Nanobody substitutions against a bacterial DUF892 family protein

Our target was a bacterial DUF892 family protein: MPLDIDSLTEYLNDHLGGAAGATDLLRRRLDEGRGNDELAELLAGIETHRTHLEELMAELGISHSVVRQTVGWVGERMAQLKLKGEALRDDGVRDLLELESLSIGVHGKQRLWLALAEIRGTHPALEALDLEWLIASGEEQQATVERHRLAAVRRAFANADG

The starting nanobody, numbered sequentially along its chain, was: QLQLVESGGGLVQPGGSLRLSCEASGSTFGIVTMAWYRQAPGKQRELVAWIKSGGRTNYADSVKGRFTISRDNAKNTVYLQMNSLRPEDTAIYYCAAWQRVGSYVYQHWGKGTPVTVSS

Modelled complex:
């Protein structure tokens, strides 16, 4: 079964753009002192996943420089949510919206690895990719973000300073 | 039609060396990647090494440092130099090529060449 490399190129570049948006938001949070060791480890894990994607694209002969300027649907939505969060006067809601953007990013990244697993046999670069590890670690990233997101909900709406 | 023919397999003692060759013939335009796979009895076929038309190489962890893939574009031939051979390297070794035609990449397989590492 032949591989439609042009369609795959569009798909991979869309996800790469989304990953960049997610890591930018997380990196800013850490630089502003709004993170912890768990979030720093999360950033390192997301960067590792991005490196795997970039290596896959290189092995497939795909340039990511031309398409990254479009940022993709996922990346553009995260930028809109980031801008909205900066305009809000309530730091609690801004914090929650940022974590929700990160949640969207890590869930989208999980869809990427699952999709690549369906076409693993079409190219040696896909066969060499450690999809089992990527999928499992991606599940852990999703769980980590969800814990932080739910804590942010309580800080934003149910602060029991009492 | 692209055809791939492997050669160079055989019986070798542990610690020995073999050099496999795979010659591509026929419609060879557009070959972007060539690879070696192997299949031991009762096991699934596994990727061993691959090389792109620009010369960049990649290896499975189990063979790094012992095997070298190389390519002679003038002869449309890919090689696998296998050193420090072990009994677990015993398998049928298959050559594969990925050929881009338009928007699609097609894979092609040789018939395989057996390698036995045994005293």
């Amino acid at each position: 079964m032949p591989l439609d490399i042009d369609s795959l190129t569009e798909y991979l570049n869309d996800h790469l753009g989304g990953a960049a948006g997610a890591t930018d938001l997380l990196r800013r949070r850490l630089d502003e002192g709004r993170g912890n060791d768990e979030l720093a480890e999360l950033l390192a894990g997301i960067e590792t996943h991005r490196t795997h994607l970039e290596e896959l694209m290189a092995e497939l002969g795909i340039s990511h420089s031309v398409v990254r300027q479009t940022v993709g649907w996922v990346g553009e939505r995260m930028a809109q949510l980031k801008l909205k969060g900066e305009a809000l006067r309530d730091d609690g809601v801004r914090d929650l919206l940022e974590l929700e953007s990160l949640s969207i990013g890590v869930h989208g990244k999980q869809r990427l690895w699952l999709a690549l697993a369906e076409i693993r046999g079409t190219h040696p670069a896909l066969e060499a990719l450690d999809l089992e590890w990527l999928i499992a670690s991606g599940e852990e990233q999703q769980a980590t973000v969800e814990r932080h997101r739910l804590a942010a909900v309580r800080r934003a709406f149910a602060n029991a300073d009492g | 039609q692209l055809q791939l023919v492997e050669s160079g397999g055989g019986l070798v003692q542990p610690g020995g060396s073999l050099r496999l060759s795979c010659e591509a013939s026929g419609s060879t335009f557009g070959i972007v990647t060539m690879a070696w796979y192997r299949q031991a009895p009762g096991k699934q076929r596994e990727l061993v090494a691959w090389i792109k038309s620009g010369g960049r190489t990649n290896y499975a962890d189990s063979v790094k440092g012992r095997f070298t893939i190389s390519r002679d574009n003038a002869k449309n031939t890919v090689y696998l130099q296998m050193n420090s051979l072990r009994p677990e390297d015993t398998a049928i070794y298959y050559c594969a090529a990925w050929q881009r035609v338009g928007s699609y990449v097609y894979q092609h397989w040789g018939k395989g060449t057996p390698v036995t590492v045994s005293s």

Every structure and outcome here was computed rather than measured, with each effect judged by comparing how the predicted interfaces scored.

We began with two substitutions in the nanobody, R to G at position 56 in CDR2 and Q to N at position 107 in CDR3. The pair scored about level with the start, which remained the running best. The start had no reliable placement on the target, so there were no old contacts to compare. In the variant, G56 made no consistent contact, and N107 only grazed the target's M1 and G121.

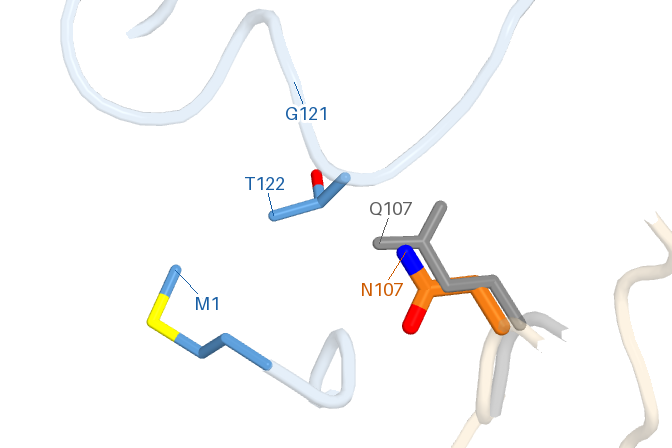
Q to N at position 107, with the old side chain in gray, the new one in orange, and the target's M1, G121 and T122 in blue. In every panel, a dashed line is a polar contact in that particular model; the description keeps to bonds found in a majority of the models.

The second step combined T to A at position 33 in CDR1 with R to Y at position 100 in CDR3, and it scored below the start. A hydroxyl and a positive charge were removed together. Neither design docked convincingly, so we could not assign the loss to a contact or to either substitution.

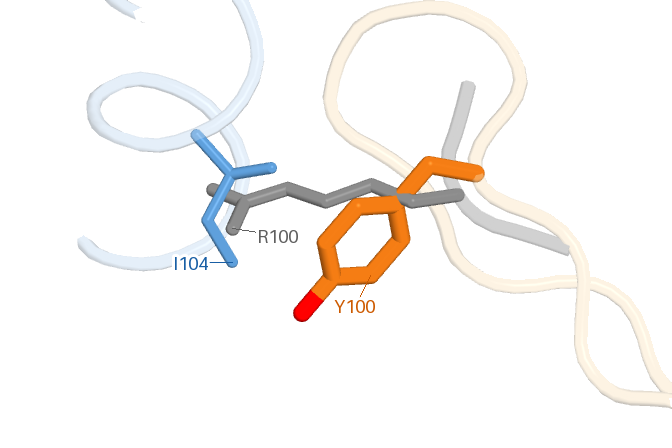
R to Y at position 100 near the target's I104, with the old binder laid onto the new pose.

Next came R to I at position 56 alone, which scored about the same as the start and was not kept. Trading a long, charged side chain for a branched hydrophobic one left the binding position just as uncertain.

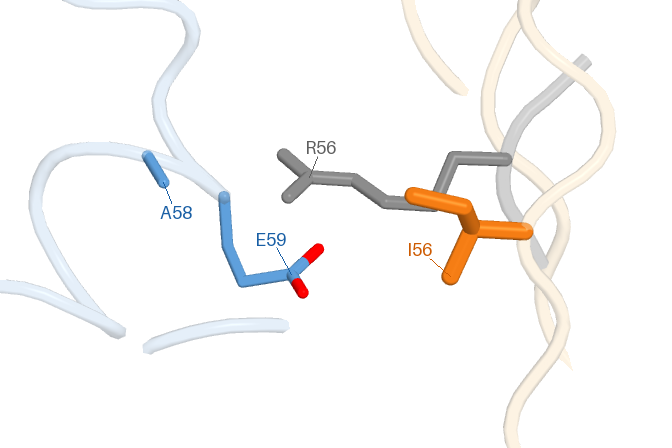
R to I at position 56, with the target's A58 and E59.

With R to H at position 100, the design scored below the start. Histidine is shorter than arginine and mostly uncharged at neutral pH, so reach or charge may have mattered, although there was no trustworthy complex in which to check.

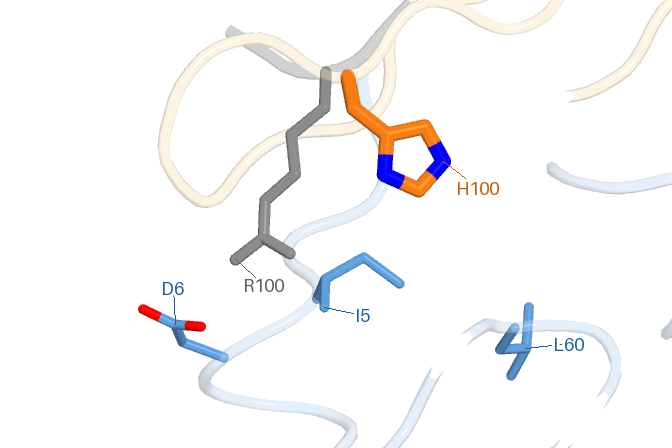
R to H at position 100, with the target's I5, D6 and L60.

Step five made two substitutions in CDR3, S to G at position 103 and V to T at position 105. Together they scored below the start. Glycine loosens a backbone and threonine is more polar than valine, but with the placement unresolved, no contact explained the drop.

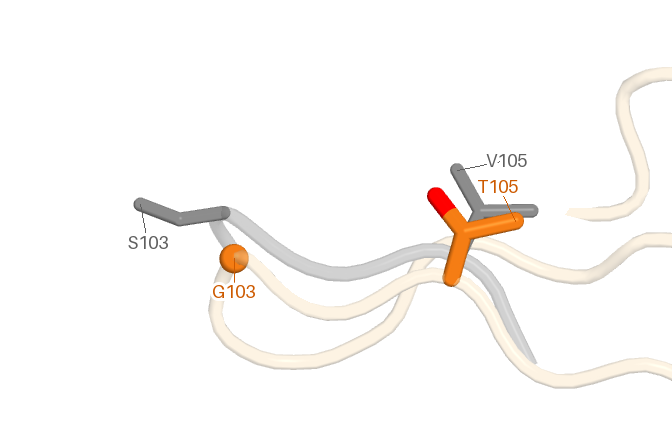
S to G at position 103 and V to T at position 105, with the old binder laid onto the new pose and no target residue near enough to draw.

Then T to D at position 33 was paired with R to M at position 100, and the result scored below the start. Both substitutions shifted the nanobody's charge in the negative direction. Their effects could not be separated, and the prediction offered no dependable contacts.

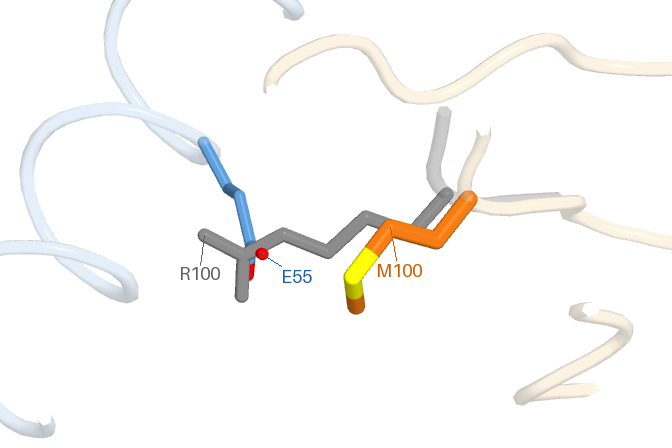
R to M at position 100 near the target's E55, with the old binder laid onto the new pose.

Step seven, G to P at position 54 in CDR2 with Y to S at position 106 in CDR3, scored below the start, which was still the running best. Proline may have strained its loop, or the aromatic ring may have been missed. Without a settled pose, both ideas remained guesses.

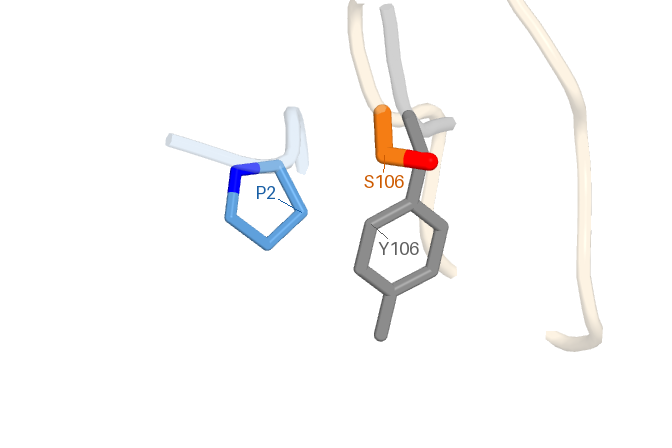
Y to S at position 106, with the target's P2.

Step eight was K to L at position 52 in CDR2. It scored far above the start and became the running best. Where the lysine design had no reliable placement, L52 now lay at the target's surface, lightly touching the helical residues A58 and E59. So little contact did not explain so large a gain. One possibility was that lysine carried a charge that was costly to shield from water, even near a glutamate, while leucine let the surfaces close together.

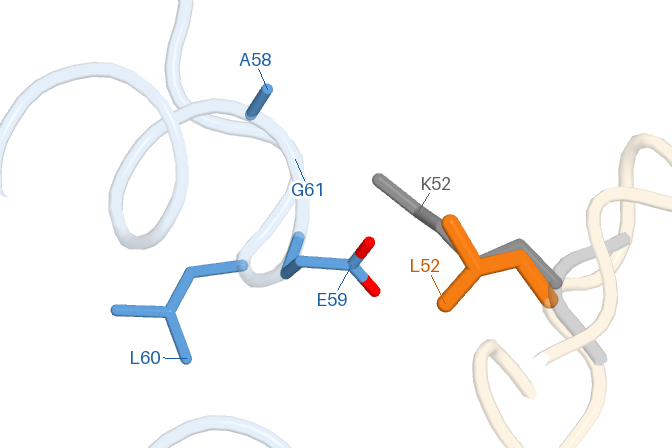
K to L at position 52, with the target's A58, E59, L60 and G61.

On that background, V to D at position 32 in CDR1 scored above the running best and was carried forward with L52. The valine had made no lasting contact, whereas the aspartate brushed the target's L60 and G61. A charged group may have suited this edge of the interface better than a hydrophobic one, but the contacts were too faint to establish that.

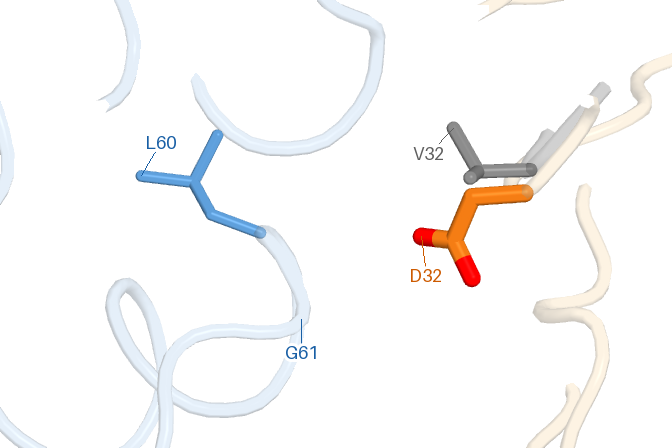
V to D at position 32, with the target's L60 and G61.

Step ten brought T to V at position 33 together with W to F at position 50 in CDR2. This design scored above the running best, and both substitutions were kept. T33 had rested against the target's H123 and hydrogen-bonded to it, while V33 only skimmed E59, H123 and P124. W50 had covered the target's P124, A125 and A128, and the smaller F50 kept the first two while exchanging A128 for E59.

Other binder residues gained contacts too, with framework L47 settling against the target's A128, and R56 against A58 and E59. A closer overall fit plausibly outweighed the lost hydrogen bond, though neither substitution could be credited alone.

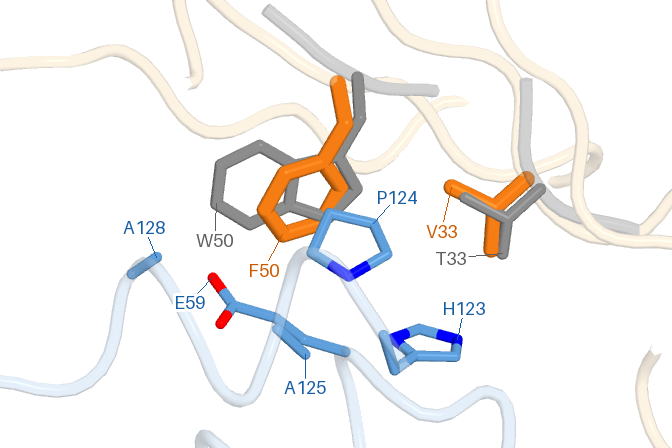
W to F at position 50 and T to V at position 33, with the target's E59, H123, P124, A125 and A128.

T to R at position 57 in CDR2 scored roughly even with the running best, so the threonine stayed. It had only just reached the target's E59, and the arginine found no regular partner. Placing a positive charge in the neighborhood of an acid was evidently not enough to make a salt bridge.

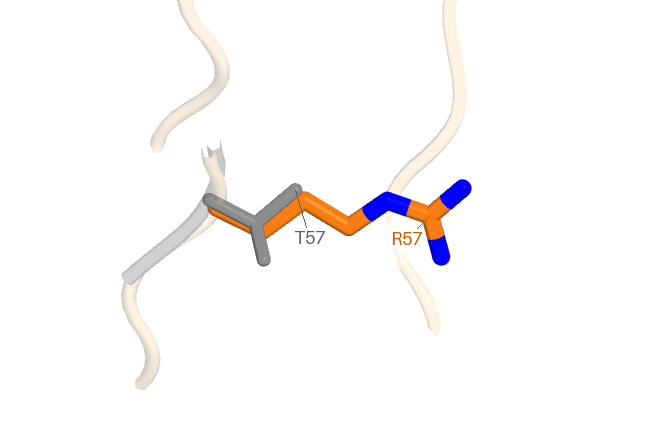
T to R at position 57, with no target residue near enough to draw.

When we turned to V to I at position 105, the score was essentially unchanged, and valine was retained. Both residues made a backbone-to-backbone hydrogen bond with the target's L3 and leaned against I5. The extra carbon found no new partner, which fitted the neutral result.

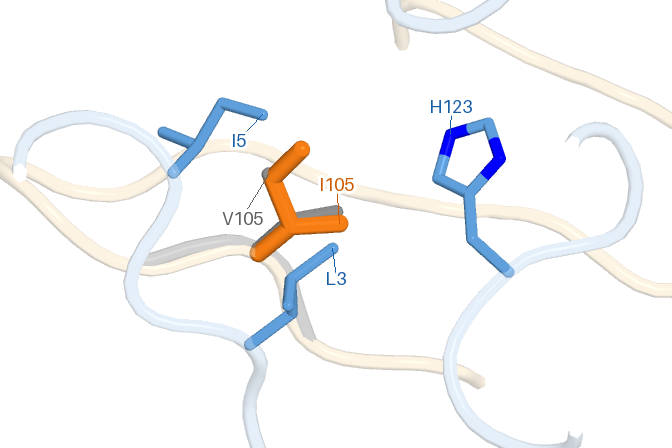
V to I at position 105, with the target's L3, I5 and H123.

Step thirteen, R to F at position 100, scored below the running best and was set aside. The arginine had lain against the target's I5 while forming a salt bridge with D6. Phenylalanine preserved the packing but could not pair with the acid. Over in CDR2, R56 also lost its contact with the target's A58, and N58 its packing against E59. The missing salt bridge was a likely cause, a reading consistent with the earlier tyrosine, histidine and methionine variants, although their poses were uncertain and only histidine was tested alone.

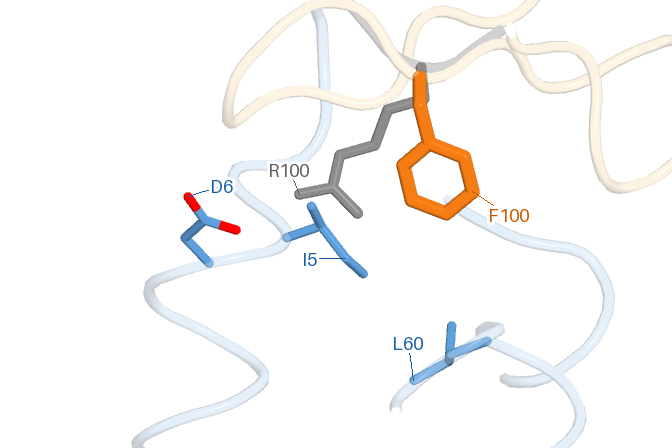
R to F at position 100, with the target's I5, D6 and L60.

The design with V to W at position 105 scored below the running best and was dropped. Tryptophan kept valine's backbone bond to the target's L3 and its contact with I5, and added packing against L3, L60 and H123. Those contacts alone did not account for the decline. Since isoleucine had been tolerated, the much larger ring may have crowded the site.

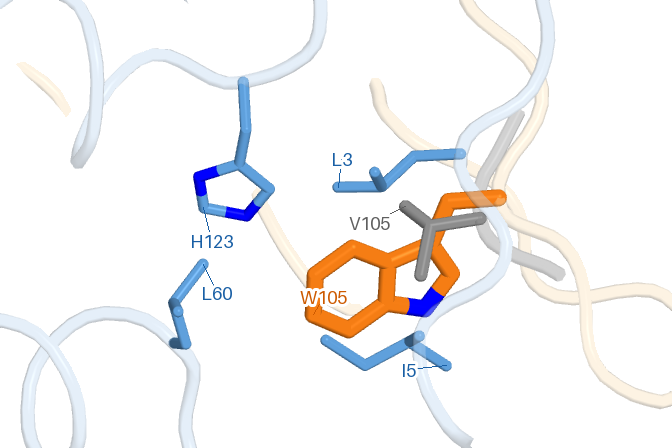
V to W at position 105, with the target's L3, I5, L60 and H123.

Q to I at position 107 scored below the running best, so glutamine stayed. It had made only glancing contact with the target's M1, G121 and T122, whereas isoleucine sat against T122. This spot may have been exposed enough to prefer a polar side chain. That would agree with the neutral result for asparagine, though that substitution had come with another and on a different background.

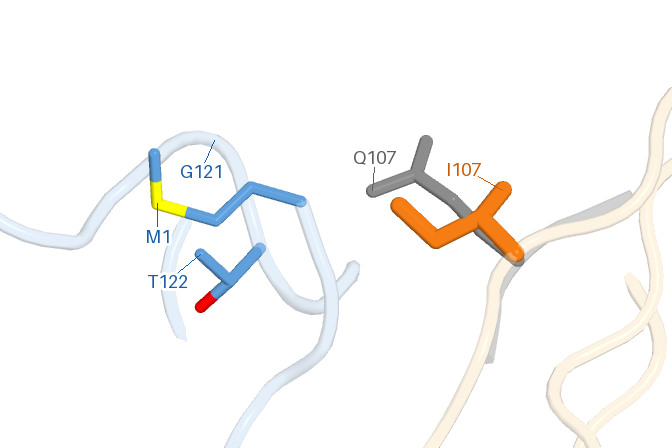
Q to I at position 107, with the target's M1, G121 and T122.

The best design overall was the one from step ten, which scored far above the start and had a confidently predicted interface. It carried V to D at position 32, T to V at position 33, W to F at position 50 and K to L at position 52.

Its sequence was: QLQLVESGGGLVQPGGSLRLSCEASGSTFGIDVMAWYRQAPGKQRELVAFILSGGRTNYADSVKGRFTISRDNAKNTVYLQMNSLRPEDTAIYYCAAWQRVGSYVYQHWGKGTPVTVSS

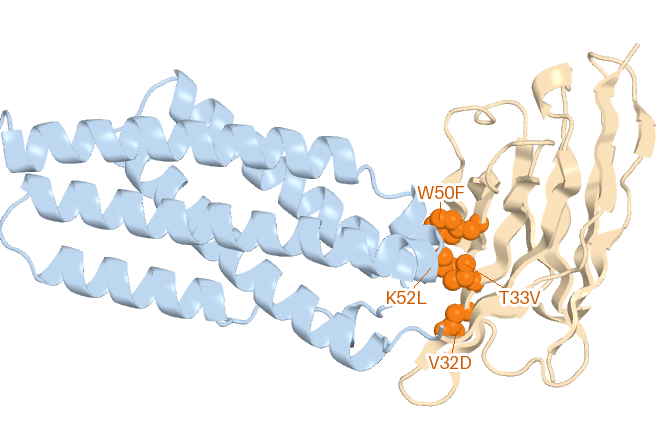
The whole final complex, with the target in pale blue, the binder in pale orange and the side chains that differ from the start as orange spheres.

So what did this target want from a binder? The predictions favored a CDR3 running along the target's N-terminal stretch, with backbone hydrogen bonds from S103 to the target's I5 and from V105 to its L3. The binder's aromatic Y104 and Y106 lay against P2, while R100 and S103 both engaged D6. Position 100 did best with arginine's long, positive side chain, and position 105 with a modest branched hydrophobic one.

Around the target's A58 and E59, the predictions favored leucine over lysine at position 52, the one large gain, alongside packing from R56 and a hydrogen bond from N58. The target's stretch from T122 to A128 was met by the binder's aromatic and hydrophobic Y37, L47, F50 and W98, with Y37 hydrogen-bonding to E127 and W98 to the backbone of T122. F50 and V33 were favored as a pair, and the polar D32 and Q107 suited the margins. For predicted binding, the things to avoid were lysine at 52, losing the arginine at 100, a bulky ring at 105, and hydrophobic side chains at 32 and 107.